User: The target is UPF0102 protein A3H39_06970.

Target sequence: MPVVKGHRQAVGRRGEAAARAFLERRGVRILVENFACAAGEIDLVGRDGNTLIFVEVKARTSAAFGPPHLAVHRQKQHQIVRAAQWYLAEQRTPEVACRFDVLAVTFPEDGGGPRIEWVQDAFPAEGVRVW

Starting minibinder: SEWEELIRELERGVEKLERGELENPEVRALMRLLERLFRLAKASDQREEYMRRLNEQIDRFLPAYLAFERREKRRARRRNQ

Predicted complex (target, then binder):
């Protein structure tokens, strides 16, 4: 393993896998992983009942870094919203409701199982409307 | 060049979309053009410059598409009422 480069990528991939499993156990149907387009990227796209959800996964390796960093920076919010707009336009999805969620995944330093916080409706769907 | 011709075609299409001059088939064609330009940019040794120009057009396209979508939804609702 490259000491610096591979570690961050490995944590990110583990985080996304843990987030997917967590959501599926709670009845979310995952439609797309790692959606990428010219407008941006979305970690997970899923369906929570009748709601289409766009999920940002925030993975970290410690429970001891102070308050959970659940907020998504405004620039990242805009990127996710852009990517969601593209997804909806491409799919012609007749969704009436959309939601932007965050999953914060924390892997303890001792290698135990992850702790996951699911923040539903974490930031507004400004500019994303499905009729 | 191919990229330069296509990016100019995109710019014209986005202008028409902003003016409400496109219908759904033309909007679909514009989206396919955007995807083609994105793939060309990713494969290019000028990726950074091509992506910069493409992102400028995406930033115009998305708000214009939203306006188009709202008009289409309004038209659909009036037909159903």
């Amino acid at each position: 393993m490259p000491v610096v480069k591979g570690h961050r990528q490995a944590v990110g991939r583990r985080g996304e896998a843990a987030a997917r499993a967590f959501l599926e156990r709670r009845g979310v149907r995952i439609l797309v992983e790692n959606f990428a387009c010219a407008a941006g990227e979305i970690d997970l796209v899923g369906r929570d009942g009748n709601t289409l959800i766009f999920v940002e996964v925030k993975a970290r390796t410690s429970a001891a870094f102070g308050p959970p960093h659940l907020a998504v920076h405004r620039q990242k919010q805009h990127q996710i919203v852009r990517a969601a707009q593209w997804y909806l336009a491409e799919q012609r999805t007749p969704e009436v409701a959309c939601r932007f969620d965050v999953l914060a995944v924390t892997f303890p330093e001792d290698g135990g199982g992850p702790r996951i916080e699911w923040v539903q409706d974490a930031f507004p769907a400004e500019g994303v409307r499905v009729w | 060049s191919e990229w330069e011709e296509l990016i100019r075609e995109l710019e014209r299409g986005v202008e028409k979309l902003e003016r409400g001059e496109l219908e759904n088939p033309e909007v679909r064609a514009l989206m396919r053009l955007l995807e083609r330009l994105f793939r060309l940019a990713k494969a290019s040794d000028q990726r950074e410059e091509y992506m910069r120009r493409l992102n400028e057009q995406i930033d115009r396209f998305l708000p214009a598409y939203l306006a188009f979508e709202r008009r289409e939804k309004r038209r659909a609702r009036r037909r159903n009422q």

Model: All structures and binding outcomes here are computed predictions, with no measurements behind them.

User: After swapping Leu34 to Arg, how well does this binder bind?

Model: Probably far less well than before. Leu34, in the binder's second helix, rests against the target's Trp86, and with arginine the complex has no reliable predicted arrangement. A charged group is likely a poor substitute for a compact hydrophobic one beside that ring.

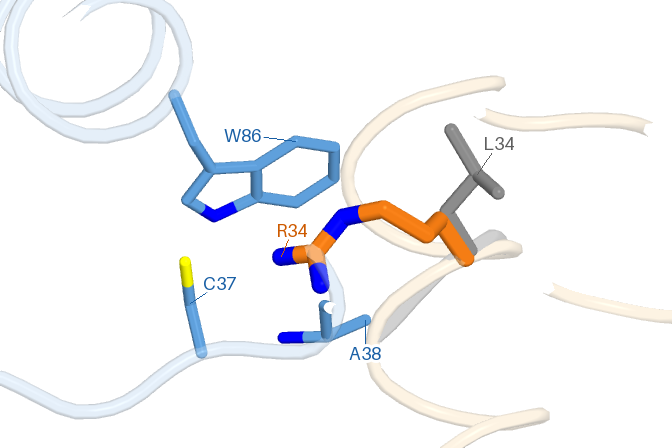
Leu34 to Arg, overlaid on the earlier design's pose near target Cys37, Ala38 and Trp86, with the old side chain gray, the new one orange and target residues blue. Dashes in these pictures mark polar contacts in a single prediction; the text goes by what most predictions agree on, which may be fewer bonds.

User: How would you describe the impact of Phe38 to Leu on binding?

Model: Strongly negative, most likely. In helix 2, the binder's Phe38 lies against target Cys37 and Ala38. Leucine reaches only Ala38, and binder Met31 loses contact with target Glu90. Its branched shape may fit poorly here, though the contacts alone don't establish why.

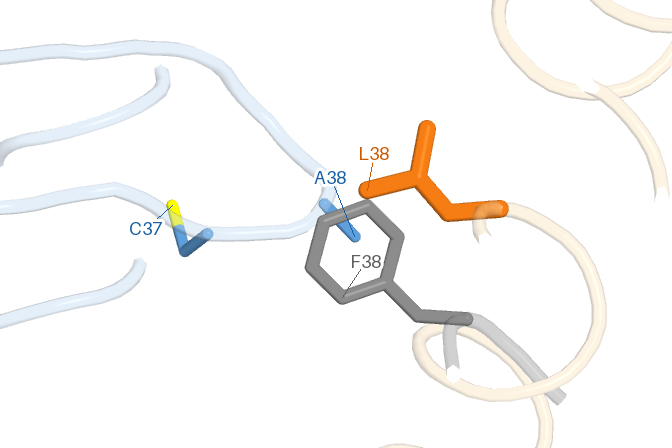
Phe38 to Leu beside target Cys37 and Ala38.

User: Would the Phe38 to His variant outcompete the running best for the target?

Model: Yes, plausibly it would, and it becomes the running best. Like leucine, histidine keeps target Ala38 and gives up Cys37, so that lost contact cannot by itself explain leucine's result. A more polar side chain may suit this spot beside the target's loop.

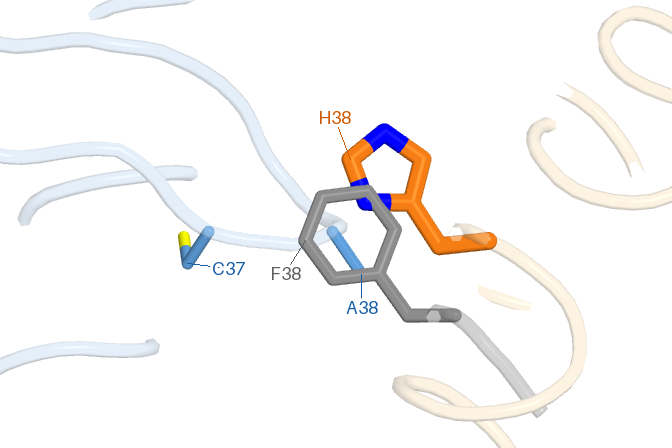
Phe38 to His beside target Cys37 and Ala38.

User: If we swap Arg28 to Met, do we lose affinity?

Model: Yes, predicted affinity falls. Binder Arg28, in helix 2, hydrogen bonds to the backbone of target Ala89 and leans on target Arg92. Methionine relieves the pairing of like charges, but loses the bond and only grazes Arg92. Arginine's contacts apparently outweigh any repulsion.

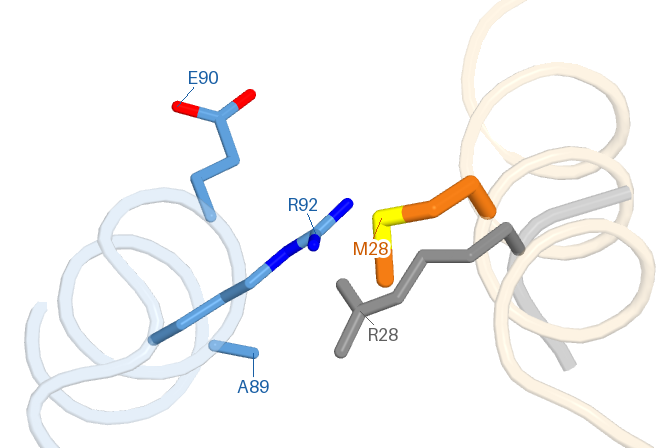
Arg28 to Met with target Ala89, Glu90 and Arg92.

User: Evaluate the effect of Glu69 to Ala on the binder's affinity for the target.

Model: No discernible effect is predicted. Glu69, in the binder's third helix, touches target Pro94, while alanine makes no consistent contact. That touch seems to contribute little, and the running best keeps Glu69.

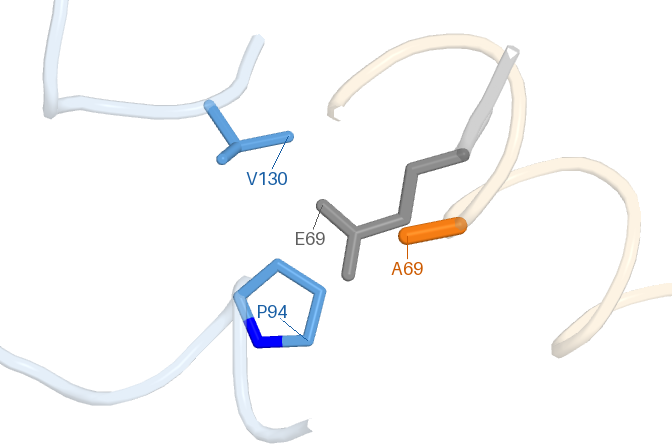
Glu69 to Ala near target Pro94 and Val130.

User: After Met31 to Phe, how well does the binder bind?

Model: Probably much less well. Both side chains reach from helix 2 to target Trp86 and Ala89, but neighboring hydrogen bonds disappear: binder Arg28 to the Ala89 backbone, and binder Glu35 to Trp86 and the target's Ala38 backbone. A rigid ring may hold the helix slightly out of place where flexible methionine adapts.

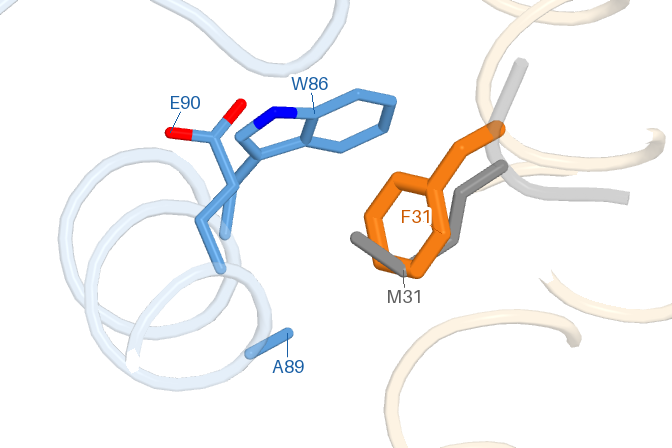
Met31 to Phe with target Trp86, Ala89 and Glu90.

User: What is the impact of Asp59 to Lys on binding?

Model: Very negative, most likely. Binder Asp59, in helix 3, forms a salt bridge with target Arg82. With lysine, no dependable binding mode emerges, presumably because an attraction has become a repulsion between positive charges.

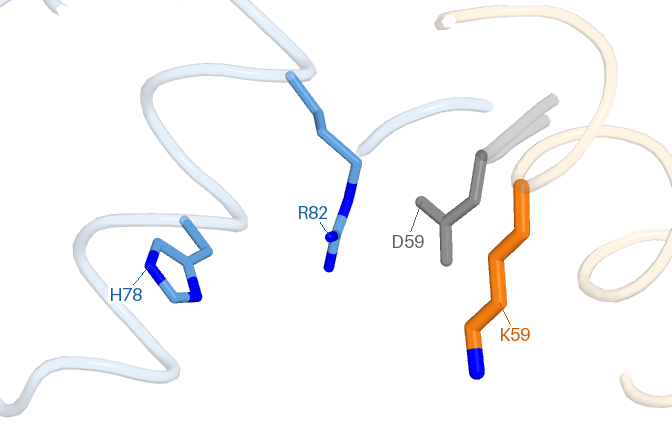
Asp59 to Lys near target His78 and Arg82.

User: Would the Met31 to Trp variant outcompete the running best?

Model: No, plausibly it would lose by a wide margin. Tryptophan still meets target Trp86 and Ala89, and binder Asn55 gains packing against target Arg82. However, binder Arg28 and Glu35 lose the same hydrogen bonds as with phenylalanine, which suggests that position 31 has too little room for an aromatic ring.

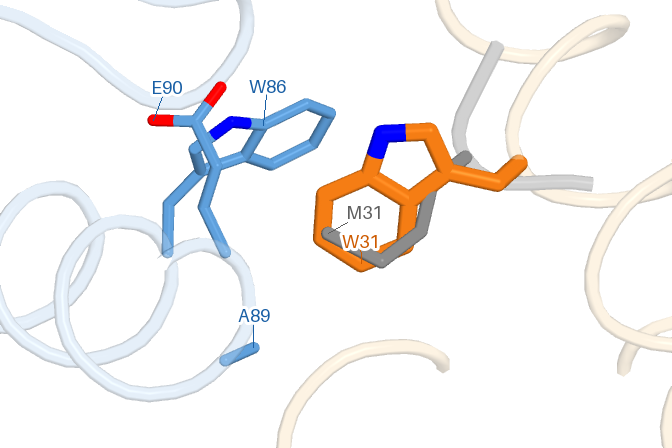
Met31 to Trp with target Trp86, Ala89 and Glu90.

User: If we swap Leu62 to Pro, do we lose affinity?

Model: Yes, it is expected to fall sharply. Binder Leu62 sits against target Arg82 and Gln85, and the proline variant cannot be placed on the target with any certainty. Proline lacks the backbone hydrogen that helical bonding needs, so it probably distorts helix 3 as well as removing leucine's packing.

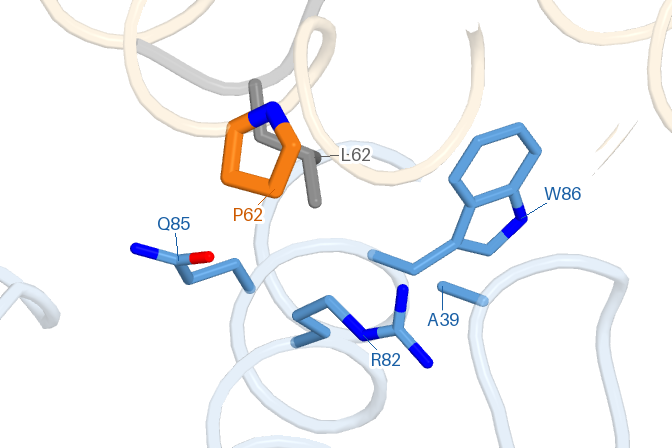
Leu62 to Pro among target Ala39, Arg82, Gln85 and Trp86.

User: Evaluate the effect of Asp59 to Ala on affinity.

Model: Predicted affinity decreases greatly. Alanine hardly reaches target Arg82, and a new contact between binder Leu66 and target Trp131 does not make up for the lost salt bridge. Since alanine brings no repulsion, the negative charge itself seems to matter.

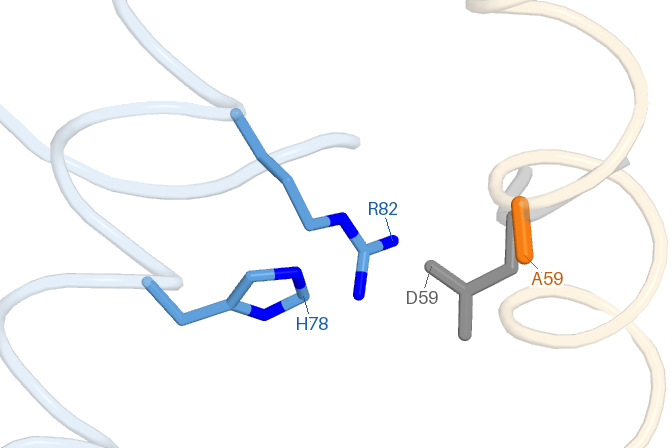
Asp59 to Ala near target His78 and Arg82.

User: After Tyr65 to Arg, how well does the binder bind?

Model: Probably far less well. Binder Tyr65, in helix 3, rests on target Ala89, which arginine only brushes. Binder Arg28 also loses its bond to the Ala89 backbone, and binder Phe61 comes away from target Trp86. A long, positively charged side chain may unsettle this largely nonpolar patch.

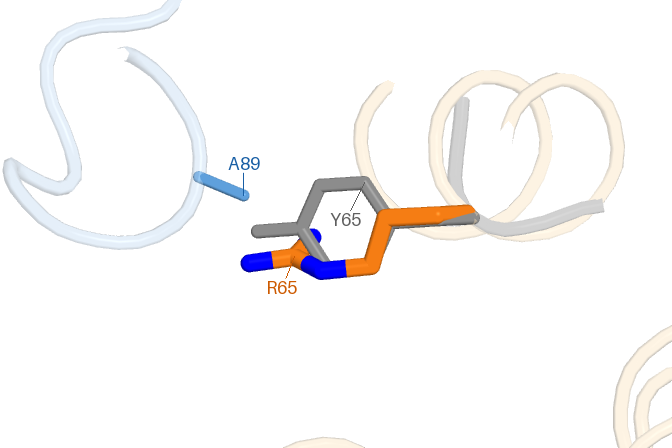
Tyr65 to Arg beside target Ala89.

User: How would you describe the impact of Leu34 to Trp?

Model: Strongly negative, most likely. Tryptophan keeps target Trp86 and adds target Ala38, while binder Ile58 and Leu66 pick up target Trp86 and Arg129, respectively. Yet binder Glu35 loses its hydrogen bond to the Ala38 backbone. The extra contacts may reflect crowding in a space that suits leucine.

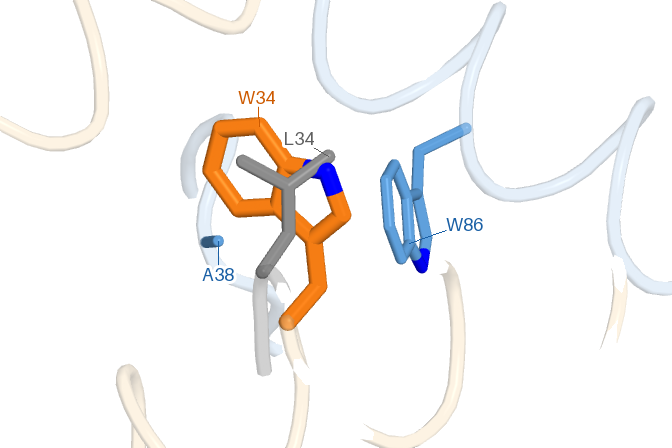
Leu34 to Trp with target Ala38 and Trp86.

User: Would the Leu62 to Phe variant outcompete the running best?

Model: No, plausibly it would lose. Phenylalanine retains target Arg82 and Gln85 and extends to Ala39 and Trp86, but binder Phe61 loses its own contact with Trp86. The larger ring seems to gain ground at its neighbor's expense.

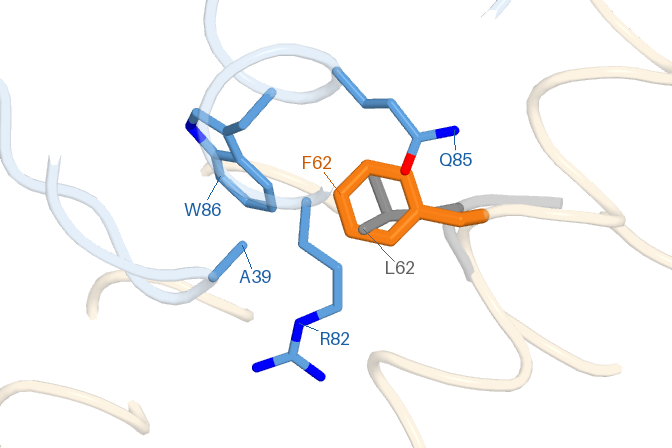
Leu62 to Phe among target Ala39, Arg82, Gln85 and Trp86.

User: If we swap Asn24 to Asp, do we lose affinity?

Model: No, we are predicted to gain it. Binder Asn24, in helix 2, scarcely meets target Arg92, whereas aspartate forms a salt bridge with it. Binder Glu69 also gains contact with target Trp131. Asparagine and aspartate are similar in size, so charge is the likely benefit. Asp24 joins His38 in the running best.

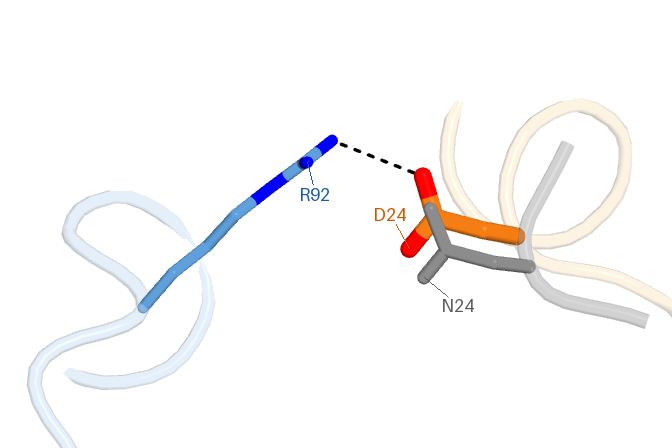
Asn24 to Asp beside target Arg92.

User: Evaluate the effect of Glu35 to Leu on affinity.

Model: Modelled affinity decreases. From helix 2, binder Glu35 lies against target Cys37, Ala38 and Trp86, hydrogen bonding to Trp86 and the Ala38 backbone. Leucine still touches Cys37 and Trp86 but can form neither bond. Those bonds appear worth the cost of a negative charge near target Glu90.

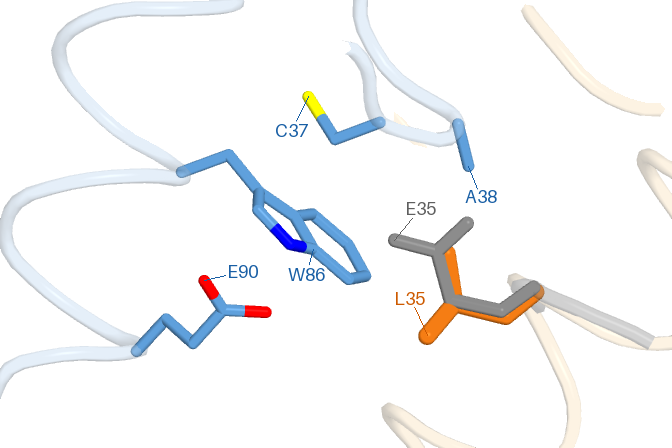
Glu35 to Leu among target Cys37, Ala38, Trp86 and Glu90.

User: After Tyr65 to Ala, how well does the binder bind?

Model: Probably better than before. Alanine gives up most of tyrosine's contact with target Ala89, but binder Leu66 now settles against target Gln85, Leu88 and Ala89. Binder Glu35 loses both its bond to target Trp86 and its closeness to the like-charged Glu90, and binder Glu69 leaves target Trp131. Removing the ring may let helix 3 sit more snugly, which bulky arginine would not allow. The running best now carries Asp24, His38 and Ala65.

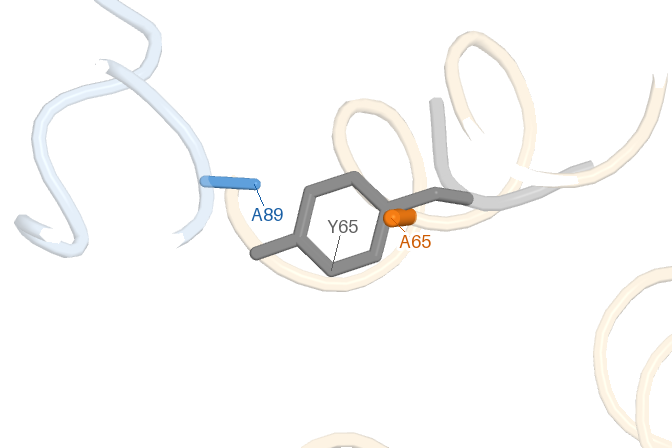
Tyr65 to Ala beside target Ala89.

User: What is the impact of His38 to Gln on binding?

Model: Negligible, most likely. Glutamine keeps the contact with target Ala38 and adds a hydrogen bond to its backbone, while binder Glu35 loses its packing against target Cys37 and Ala38. The gain and loss may cancel, and the running best keeps His38.

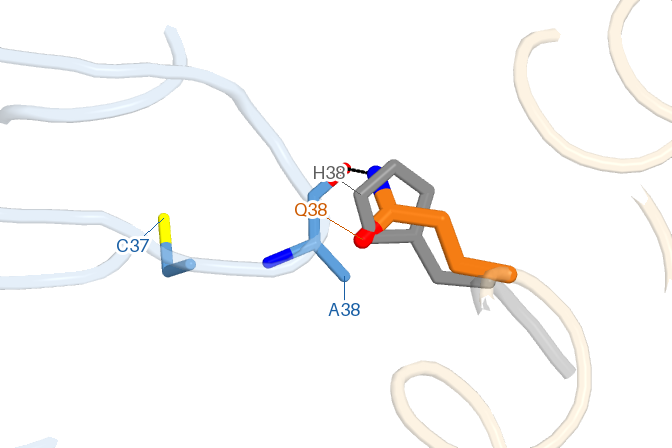
His38 to Gln beside target Cys37 and Ala38.

User: Would the Asp24 to Glu variant outcompete the running best?

Model: Plausibly not; they look evenly matched. Glutamate preserves the salt bridge to target Arg92 and also lies against it. Binder Glu69 gains a salt bridge to that arginine, while binder Arg28 stops leaning on it. Negative charge seems to matter more than length here, and Asp24 stays.

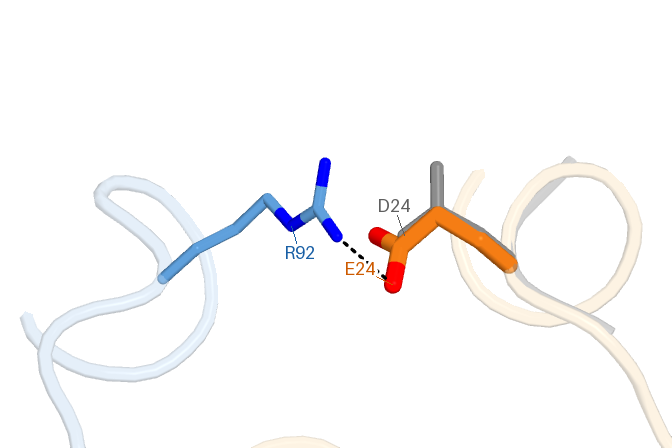
Asp24 to Glu beside target Arg92.

User: Which variant ranks best overall?

Model: The one combining Asn24 to Asp, Phe38 to His and Tyr65 to Ala. It is predicted to bind far better than the start, with a confidently modelled interface.

Its sequence: SEWEELIRELERGVEKLERGELEDPEVRALMRLLERLHRLAKASDQREEYMRRLNEQIDRFLPAALAFERREKRRARRRNQ

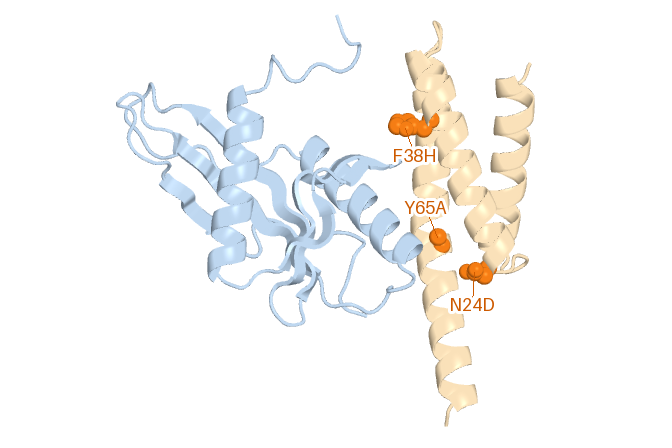
The whole final complex, with the target pale blue, the binder pale orange and the side chains that differ from the start as orange spheres.

User: What does this target want from a binder?

Model: The predictions favor a closely fitted hydrophobic center against the target helix bearing Trp86 and Ala89. Binder Met31, Leu34, Phe61 and Leu62 surround Trp86, while Ile58 meets the target's loop at Ala38 and Ala39. Methionine at 31 and leucine at 34 and 62 fare better than every replacement tried. At binder position 65, small alanine is favored, apparently because it lets Leu66 pack against the target.

Around that center, they favor matched polar partners: binder Asp59 for target Arg82, and either acidic residue at 24 for target Arg92. Binder Arg28 and Glu35 supply hydrogen bonds to the target's backbone that seem worth keeping despite nearby like charges. Binder position 38 does best with polar histidine or glutamine, while Glu69 appears dispensable in the setting where it is tested.

They disfavor aromatic rings at binder positions 31, 34 and 62, arginine at 34 or 65, leucine at 38, proline at 62, nonpolar replacements at 28 or 35, and removing or reversing the charge at 59. Extra contacts from a larger side chain are no sign of better predicted binding when its neighbors lose theirs.